The target is an FHA domain-containing protein from Micrococcales.

Target sequence: MSASYTVGRSPQADIHVDDEYASPLHARLYQDDAGQVWVEDLASTNGTFVNDVRAPLGTPVRVGPGDTVRVGRTALPWRP

Starting minibinder sequence: MSELDRRLVAMGFSLSYSKEETRRRLKRHARKTERVYERLKRNPKQEALEGFVASILEEYRRLLRGVEAQ

Modelled complex:
């Protein structure tokens, strides 16, 4: 079982963003047993994006080195 | 608009914050992100997620250094 880490505006989020356009608990990040990293939108108001493609609600999207995850207006780049 | 300002905006920061408020927020965000990074380092099966979180942490630290240099 892999741990997940929340991203959001709330002090309770694991990774905090300073962004009024981000939901308090906006998205979660996790790594699966095969070693792939995923982001899943947590029904955010403004959506979660990977390289400008919207992650569908309830559908984890793969994230790799060189990708950027955007929550609200905040870009979280994965620099290789 | 300076390169530092562009990076701050890209990380969700308002350019209307004072330098001290920006610095305080960057420190808080870096500290929270570092806690996640340290948890990931203790579990070698999460190396890829550790790498992504390290990138986020380094961006907050780079911004903090930029603000403190002005």

Every structure and every effect on binding described here is computed, not measured in an experiment.

## Trial 1: A ring at position 49

Is the binder mutation L49→F predicted to strengthen or weaken binding? It is predicted to weaken it, so the starting design remains the reference, the best design so far and the base for the next trial.

L49, in the binder's third helix, nestles against the target's Y5, L29, Y30 and V37, while its backbone hydrogen-bonds to target Q31. Phenylalanine keeps all of this except the contact with Y30. Both side chains are hydrophobic, so the likely problem is shape: a rigid ring may fit here less well than branched leucine.

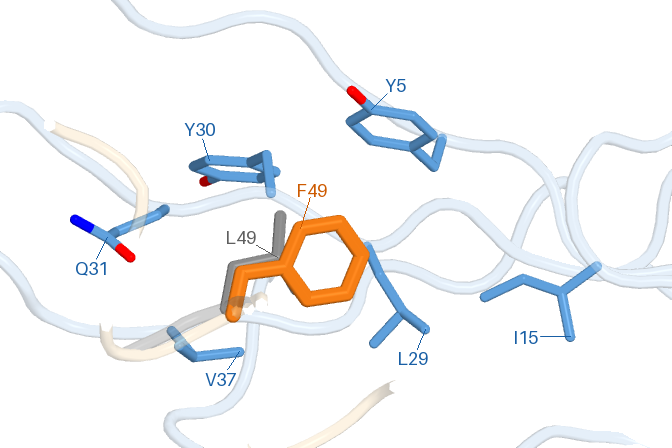
L49→F, with the old side chain in gray, the new one in orange, and target residues including Y5, L29, Y30 and V37 in blue. Here and below, any dashes link polar atoms that lie close in one sampled model; the description keeps to bonds found in a majority of the models.

## Trial 2: Serine in helix 2

True or false: K32→S changes predicted binding very little? False. Predicted binding improves, and this variant becomes the reference.

The binder's long lysine reaches the backbone of target P11 and A13 and rests against H16. Serine instead lies against target I15 and H16 and hydrogen-bonds to the H16 backbone. A short polar side chain plausibly suits this close approach, with less flexibility to give up on binding. Other contacts shift too: binder M11 picks up target A75 and P77, while binder A10 loses its backbone bond to A75.

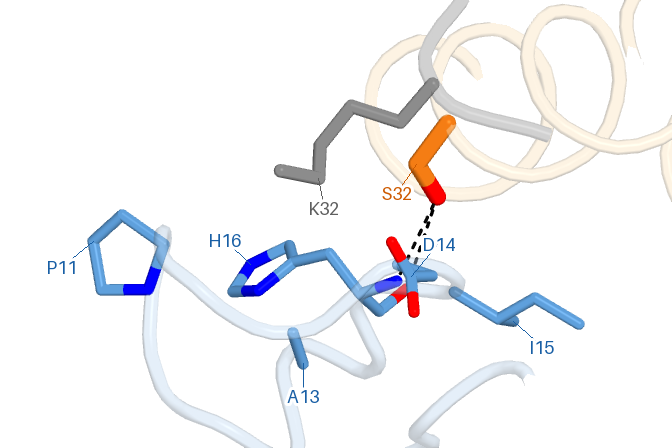
K32→S beside target P11, A13, I15 and H16.

## Trial 3: Moving charges

Does predicted binding rise after R39→N/V53→E/E59→L? No, it falls sharply, and the mutations are dropped.

In the reference, binder R39 lies on target Y5 and forms a salt bridge with D14. Binder V53 grazes target I15, and binder E59 touches target P77. The variant cannot be placed reliably on the target, so its contacts are unknown. Putting a charged glutamate near hydrophobic I15 could be costly, but no single mutation can be blamed.

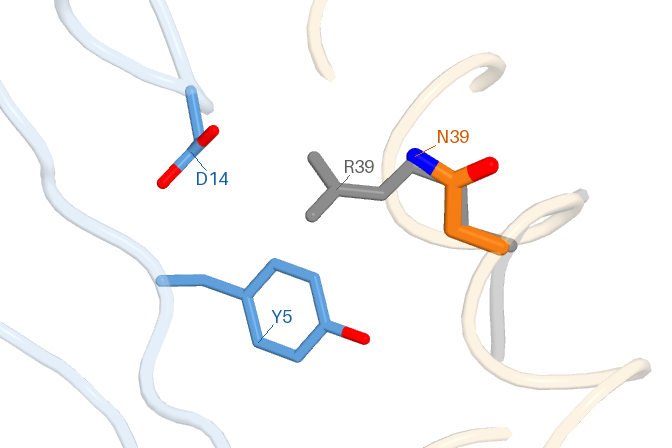
R39→N near target Y5 and D14, with the variant overlaid on the reference's pose.

## Trial 4: Leucine in a loop

Is K45→L better, worse or a tie? It is a predicted tie, and the reference keeps its lysine.

This binder residue, in the loop before helix 3, hydrogen-bonds to target Q31 through its backbone. Leucine makes the same bond, which probably explains why removing the charge matters so little.

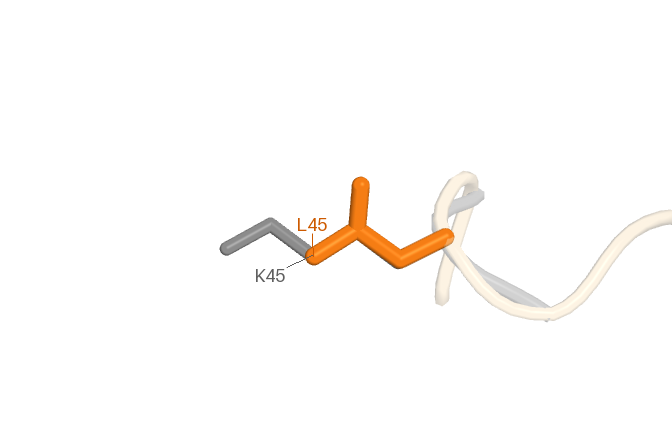
K45→L, with no target residue near enough to be drawn.

## Trial 5: Replacing two rings

Which way does H29→N/F52→L move binding, if at all? Upward: computed binding improves, and both mutations enter the reference.

In binder helix 2, H29 contacts target V17 and D18, whereas asparagine sits against H16 and V17. In helix 3, binder F52 spans a hydrophobic patch made of target L29, V63, V69, L76, P77 and W78, of which leucine reaches only L29 and W78. Meanwhile, binder A10 and Y60 regain hydrogen bonds to the target backbone. The asparagine and these adjustments may outweigh the thinner packing, but the trial does not separate the two mutations.

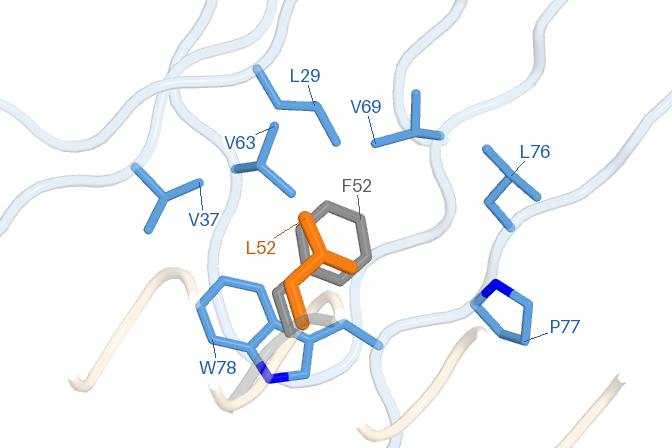
F52→L among target residues including L29, V69, L76 and W78.

## Trial 6: Along helix 3

Could L52→H/E59→D/R62→F weaken the interaction? Yes, it is predicted to, and the reference stands.

Binder H52 touches target L29, V69 and W78 and hydrogen-bonds to the L76 backbone. Binder D59 preserves the salt bridge to target R79, while F62 removes a positive charge near R79 without finding a stable contact. One possible cost is burying polar histidine in a hydrophobic patch. Another is that binder F13 and Y60 lose their contacts with target D18 and H16, respectively.

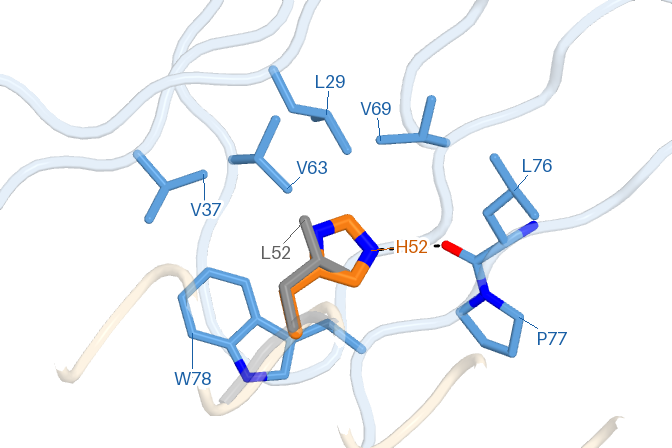
L52→H with target L29, V69, L76 and W78.

## Trial 7: Bulk in helix 1

Should A10→I strengthen or weaken binding? Neither: predicted binding stays about the same, so the reference is unchanged.

Binder position 10 pairs with target A75 through a hydrogen bond between their backbones. Isoleucine preserves that bond, and its extra carbons find no new packing.

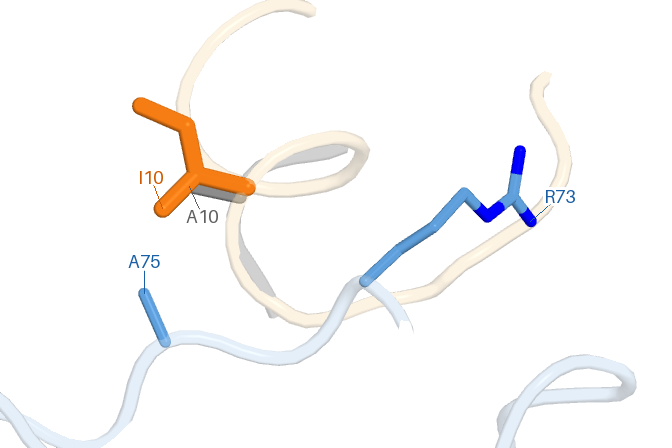
A10→I near target R73 and A75.

## Trial 8: Glutamate and arginine

Is it true that L40→E/E58→R makes little difference? No. Modelled binding deteriorates, and neither mutation is kept.

Binder L40 leans on the ring of target Y5, and glutamate stays there while adding a hydrogen bond. Binder E58 has no lasting contact, but arginine reaches the backbone of target R79. Binder Q46 also gains contacts, so the contacts alone do not explain the decline. Perhaps stripping water from a charged group beside Y5 costs more than the new bonds repay.

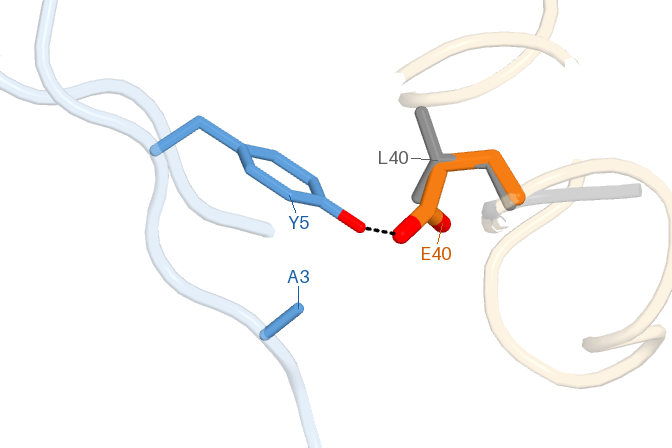
L40→E beside target A3 and Y5.

## Trial 9: Positions 46 and 58

Does binding increase with Q46→M/E58→Q? No, the prediction stays flat, and the reference holds.

Q46, in a binder loop, only brushes target S2, A3, Y5 and Q31. Methionine settles against Q31, apparently for little benefit. At binder position 58, neither glutamate nor glutamine engages the target consistently.

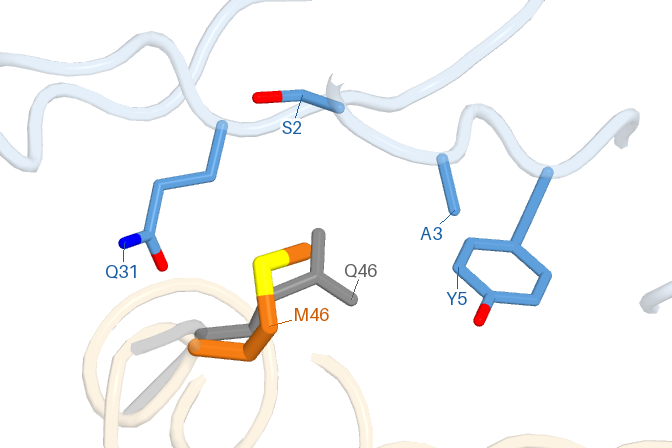
Q46→M with target S2, A3, Y5 and Q31.

## Trial 10: A side chain for glycine

How does G12→N compare with the reference: better, worse or level? It is predicted to be worse, so glycine stays.

G12, in the loop after binder helix 1, skims target D18, D19, R73 and T74. Asparagine hydrogen-bonds to D19 and presses against R73. Farther away, however, binder L52 loses target L29 and binder I56 loses target L76. The added side chain may shift the binder off its hydrophobic seat, or the loop may need glycine's flexibility.

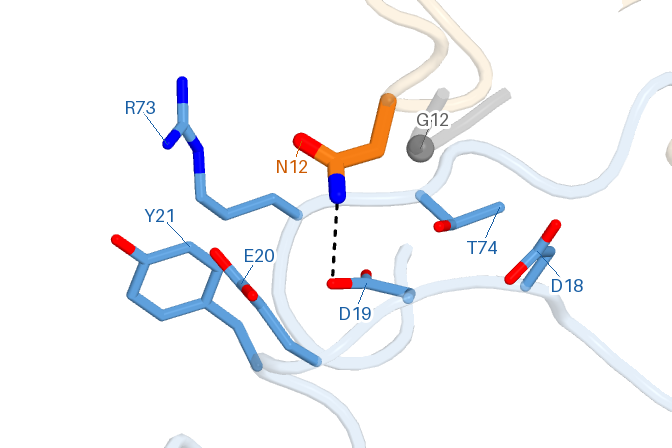
G12→N near target D18, D19, R73 and T74.

## Trial 11: Isoleucine, leucine and aspartate

In which direction does V36→I/Q46→L/E59→D shift binding? Computed binding moves neither way, and the mutations are left behind.

Binder V36 contacts target Y5, D14 and I15, and isoleucine retains Y5 and D14. Binder L46 adds packing against target A3 and Q31, while binder D59 keeps the salt bridge to target R79. The chemistry at positions 36 and 59 is largely conserved, which fits a tie, although small effects could be cancelling.

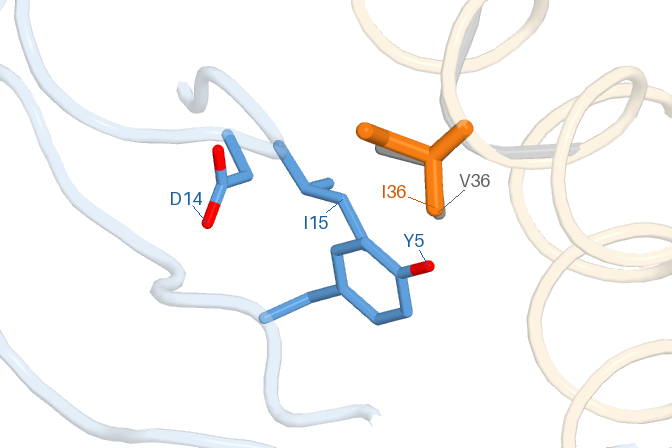
V36→I beside target Y5, D14 and I15.

## Trial 12: Tyrosine at position 47

Might E47→Y weaken the interaction? That is unlikely: binding is expected to stay similar, and the reference keeps E47.

At the start of binder helix 3, glutamate only just reaches target Q31. Tyrosine makes equally faint contact with target Q31 and G35, so its ring seems to have little surface to bury.

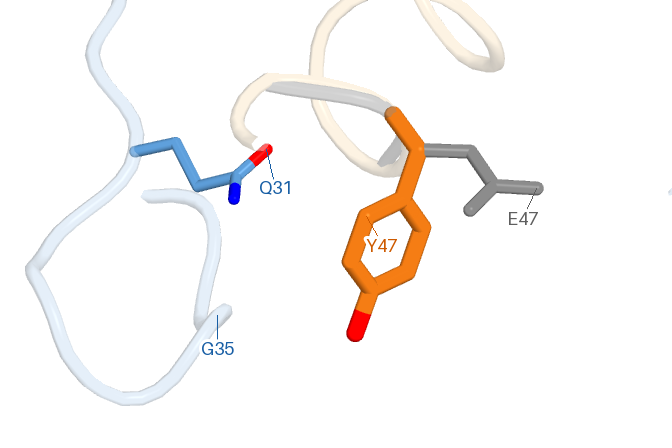
E47→Y near target Q31 and G35.

## Trial 13: Positions 29, 46 and 52

Is N29→R/Q46→E/L52→V expected to tighten or loosen binding? It is predicted to loosen it greatly, and the variant is set aside.

Binder R29 gains a salt bridge with target D18, and binder E46 hydrogen-bonds to target A3 and Y5. But the short valine at position 52 loses target L29, touching only W78 and P80. Binder S32 also trades its bond to the backbone of target H16 for one to the side chain. Plausibly, the new polar contacts cannot offset an underfilled hydrophobic patch and a disturbed helix 2, though each mutation's share is unknown.

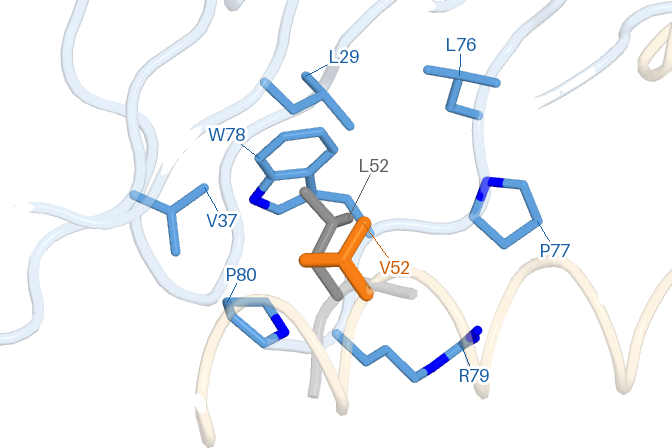
L52→V with target residues including L29, W78 and P80.

## Trial 14: Three larger side chains

True or false: A10→R/Y17→W/L52→F leaves binding much as it is? False. Predicted binding improves, and all three mutations join the reference.

Binder R10 keeps the backbone bond to target A75. In the binder's loop, W17 rests against target D18, which tyrosine scarcely reached. Restoring binder F52 extends packing beyond target L29 and W78 to V69, L76 and P77. Binder N29 now hydrogen-bonds to target H16 and D18, and the backbone of binder M11 to target T74, although binder Y60 loses its bond. Fuller coverage of the hydrophobic patch is an appealing explanation, but the credit belongs to the set.

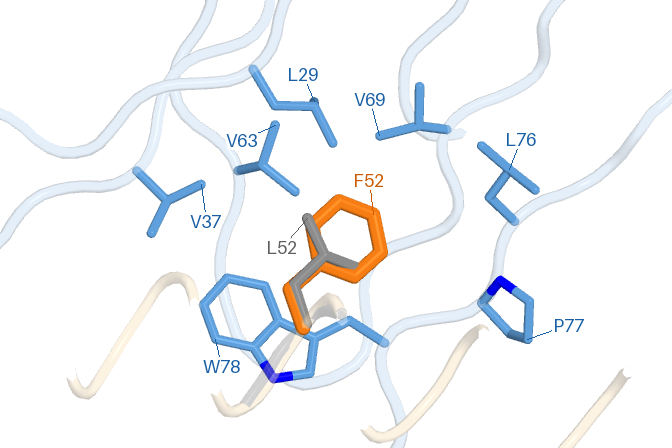
L52→F among target L29, V69, L76, P77 and W78.

## Trial 15: Threonine in a loop

Does K45→T raise binding? No, computed binding stays level, and K45 remains.

Like lysine and leucine at this binder position, threonine bonds to target Q31 through its backbone. The side chain again appears to matter little.

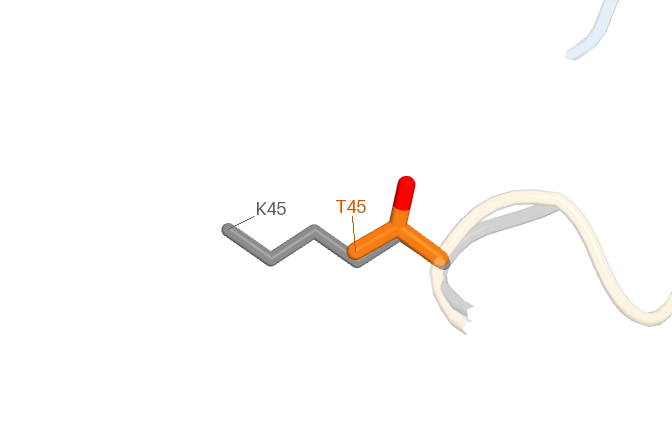
K45→T, with no target residue close enough to show.

## Trial 16: A shorter acid

Is E47→D a gain, a loss or a tie? The prediction is a tie, so the reference is unchanged.

Aspartate turns the binder's glancing contact with target Q31 into a hydrogen bond. At the rim of an interface, such a bond may simply replace an equally good one with water.

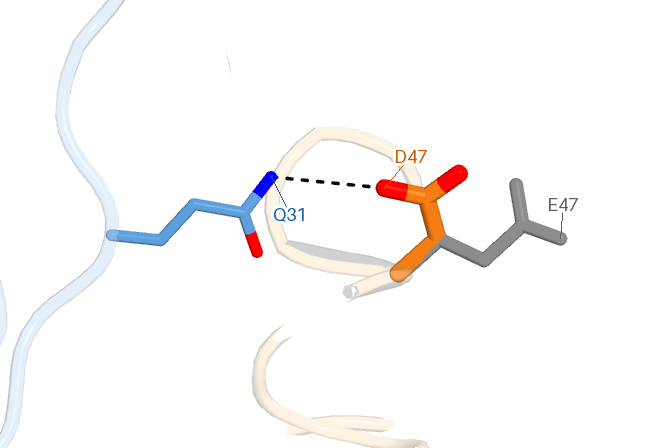
E47→D beside target Q31.

## Trial 17: Two aromatics and a lysine

Where does R39→Y/L40→F/Q46→K take binding? Steeply downward, in the prediction, and none of the mutations is kept.

Binder Y39 gives up arginine's salt bridge with target D14 and most of its contact with Y5. Binder F40 still lies against Y5, while K46 finds no stable partner. Binder V36 also loses target I15, and binder K45 loses its backbone bond to target Q31. The neighboring rings may keep this end of helix 2 from seating well, though the lysine could contribute too.

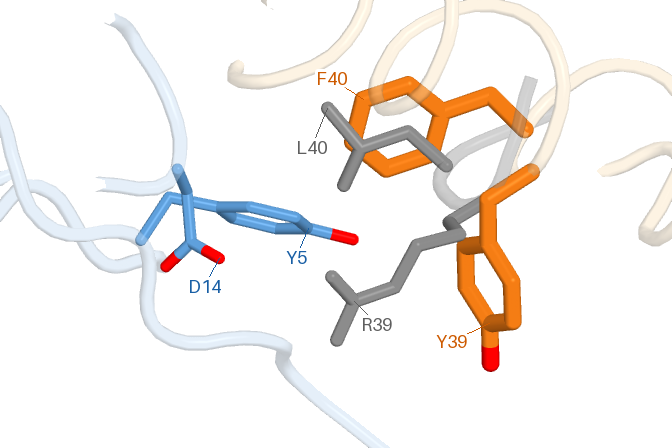
R39→Y/L40→F near target Y5 and D14.

## Trial 18: Arginine to lysine

Could R39→K weaken the interaction? Probably not: modelled binding stays similar, and the reference retains R39.

The binder's lysine keeps the positive charge, but it makes no salt bridge with target D14 and hardly meets Y5. Those arginine contacts therefore look dispensable, and their loss alone is unlikely to explain the large declines in trials 3 and 17.

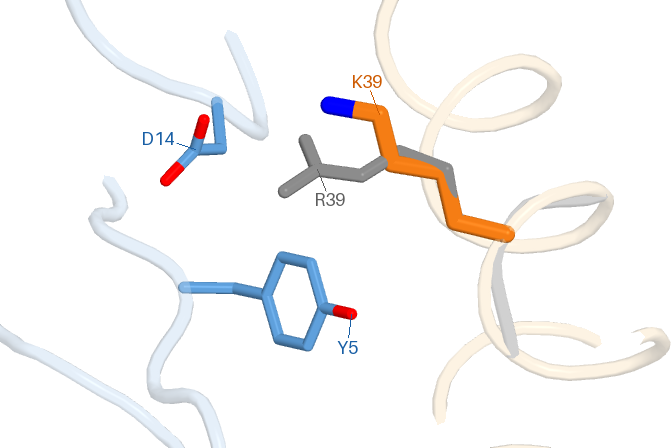
R39→K with target Y5 and D14.

## The resulting design

The best design overall comes from trial 14: MSELDRRLVRMGFSLSWSKEETRRRLKRNARSTERVYERLKRNPKQEALEGFVASILEEYRRLLRGVEAQ

It carries A10→R/Y17→W/H29→N/K32→S, with position 52 back at its original phenylalanine. Its interface is modelled with confidence, and it is predicted to bind far better than the starting design.

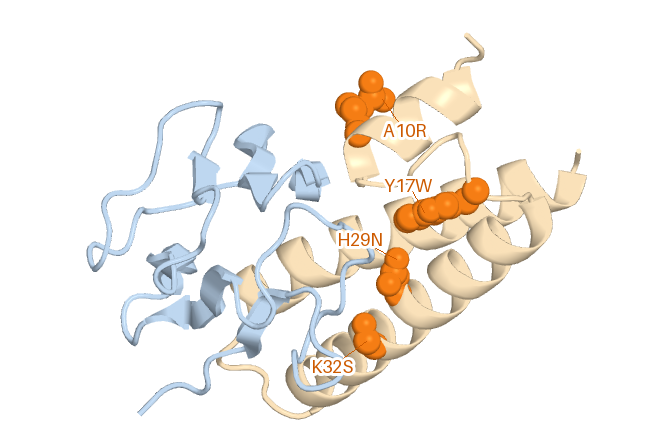
The whole final complex, with the target in pale blue, the binder in pale orange, and side chains that differ from the start as orange spheres.

## What this target wants

The predictions favor well-fitted hydrophobic side chains on binder helix 3: leucine at 49 against target Y5, L29, Y30 and V37, and phenylalanine at 52 across target L29, V69, L76, P77 and W78. Leucine is workable at 52, while histidine and valine appear only in combinations that fare worse.

Along helix 2, they favor small polar residues facing target H16 and D18. Serine at binder position 32 is the only improvement isolated by a single mutation. Asparagine at 29 and tryptophan at loop position 17 each arrive as part of a favorable set. Farther along the helix, the favored design covers target Y5 with aliphatic V36 and L40, and in helix 3 an acid at 59 pairs with target R79.

Binder positions 10, 45 and 47 tolerate the substitutions tried, and 39 accepts lysine. The predictions argue against phenylalanine at 49, asparagine in place of G12, and the combinations that put glutamate or phenylalanine at 40. Extra hydrogen bonds and salt bridges repeatedly fail to improve predicted binding, so judge each by what it disturbs as well as what it adds.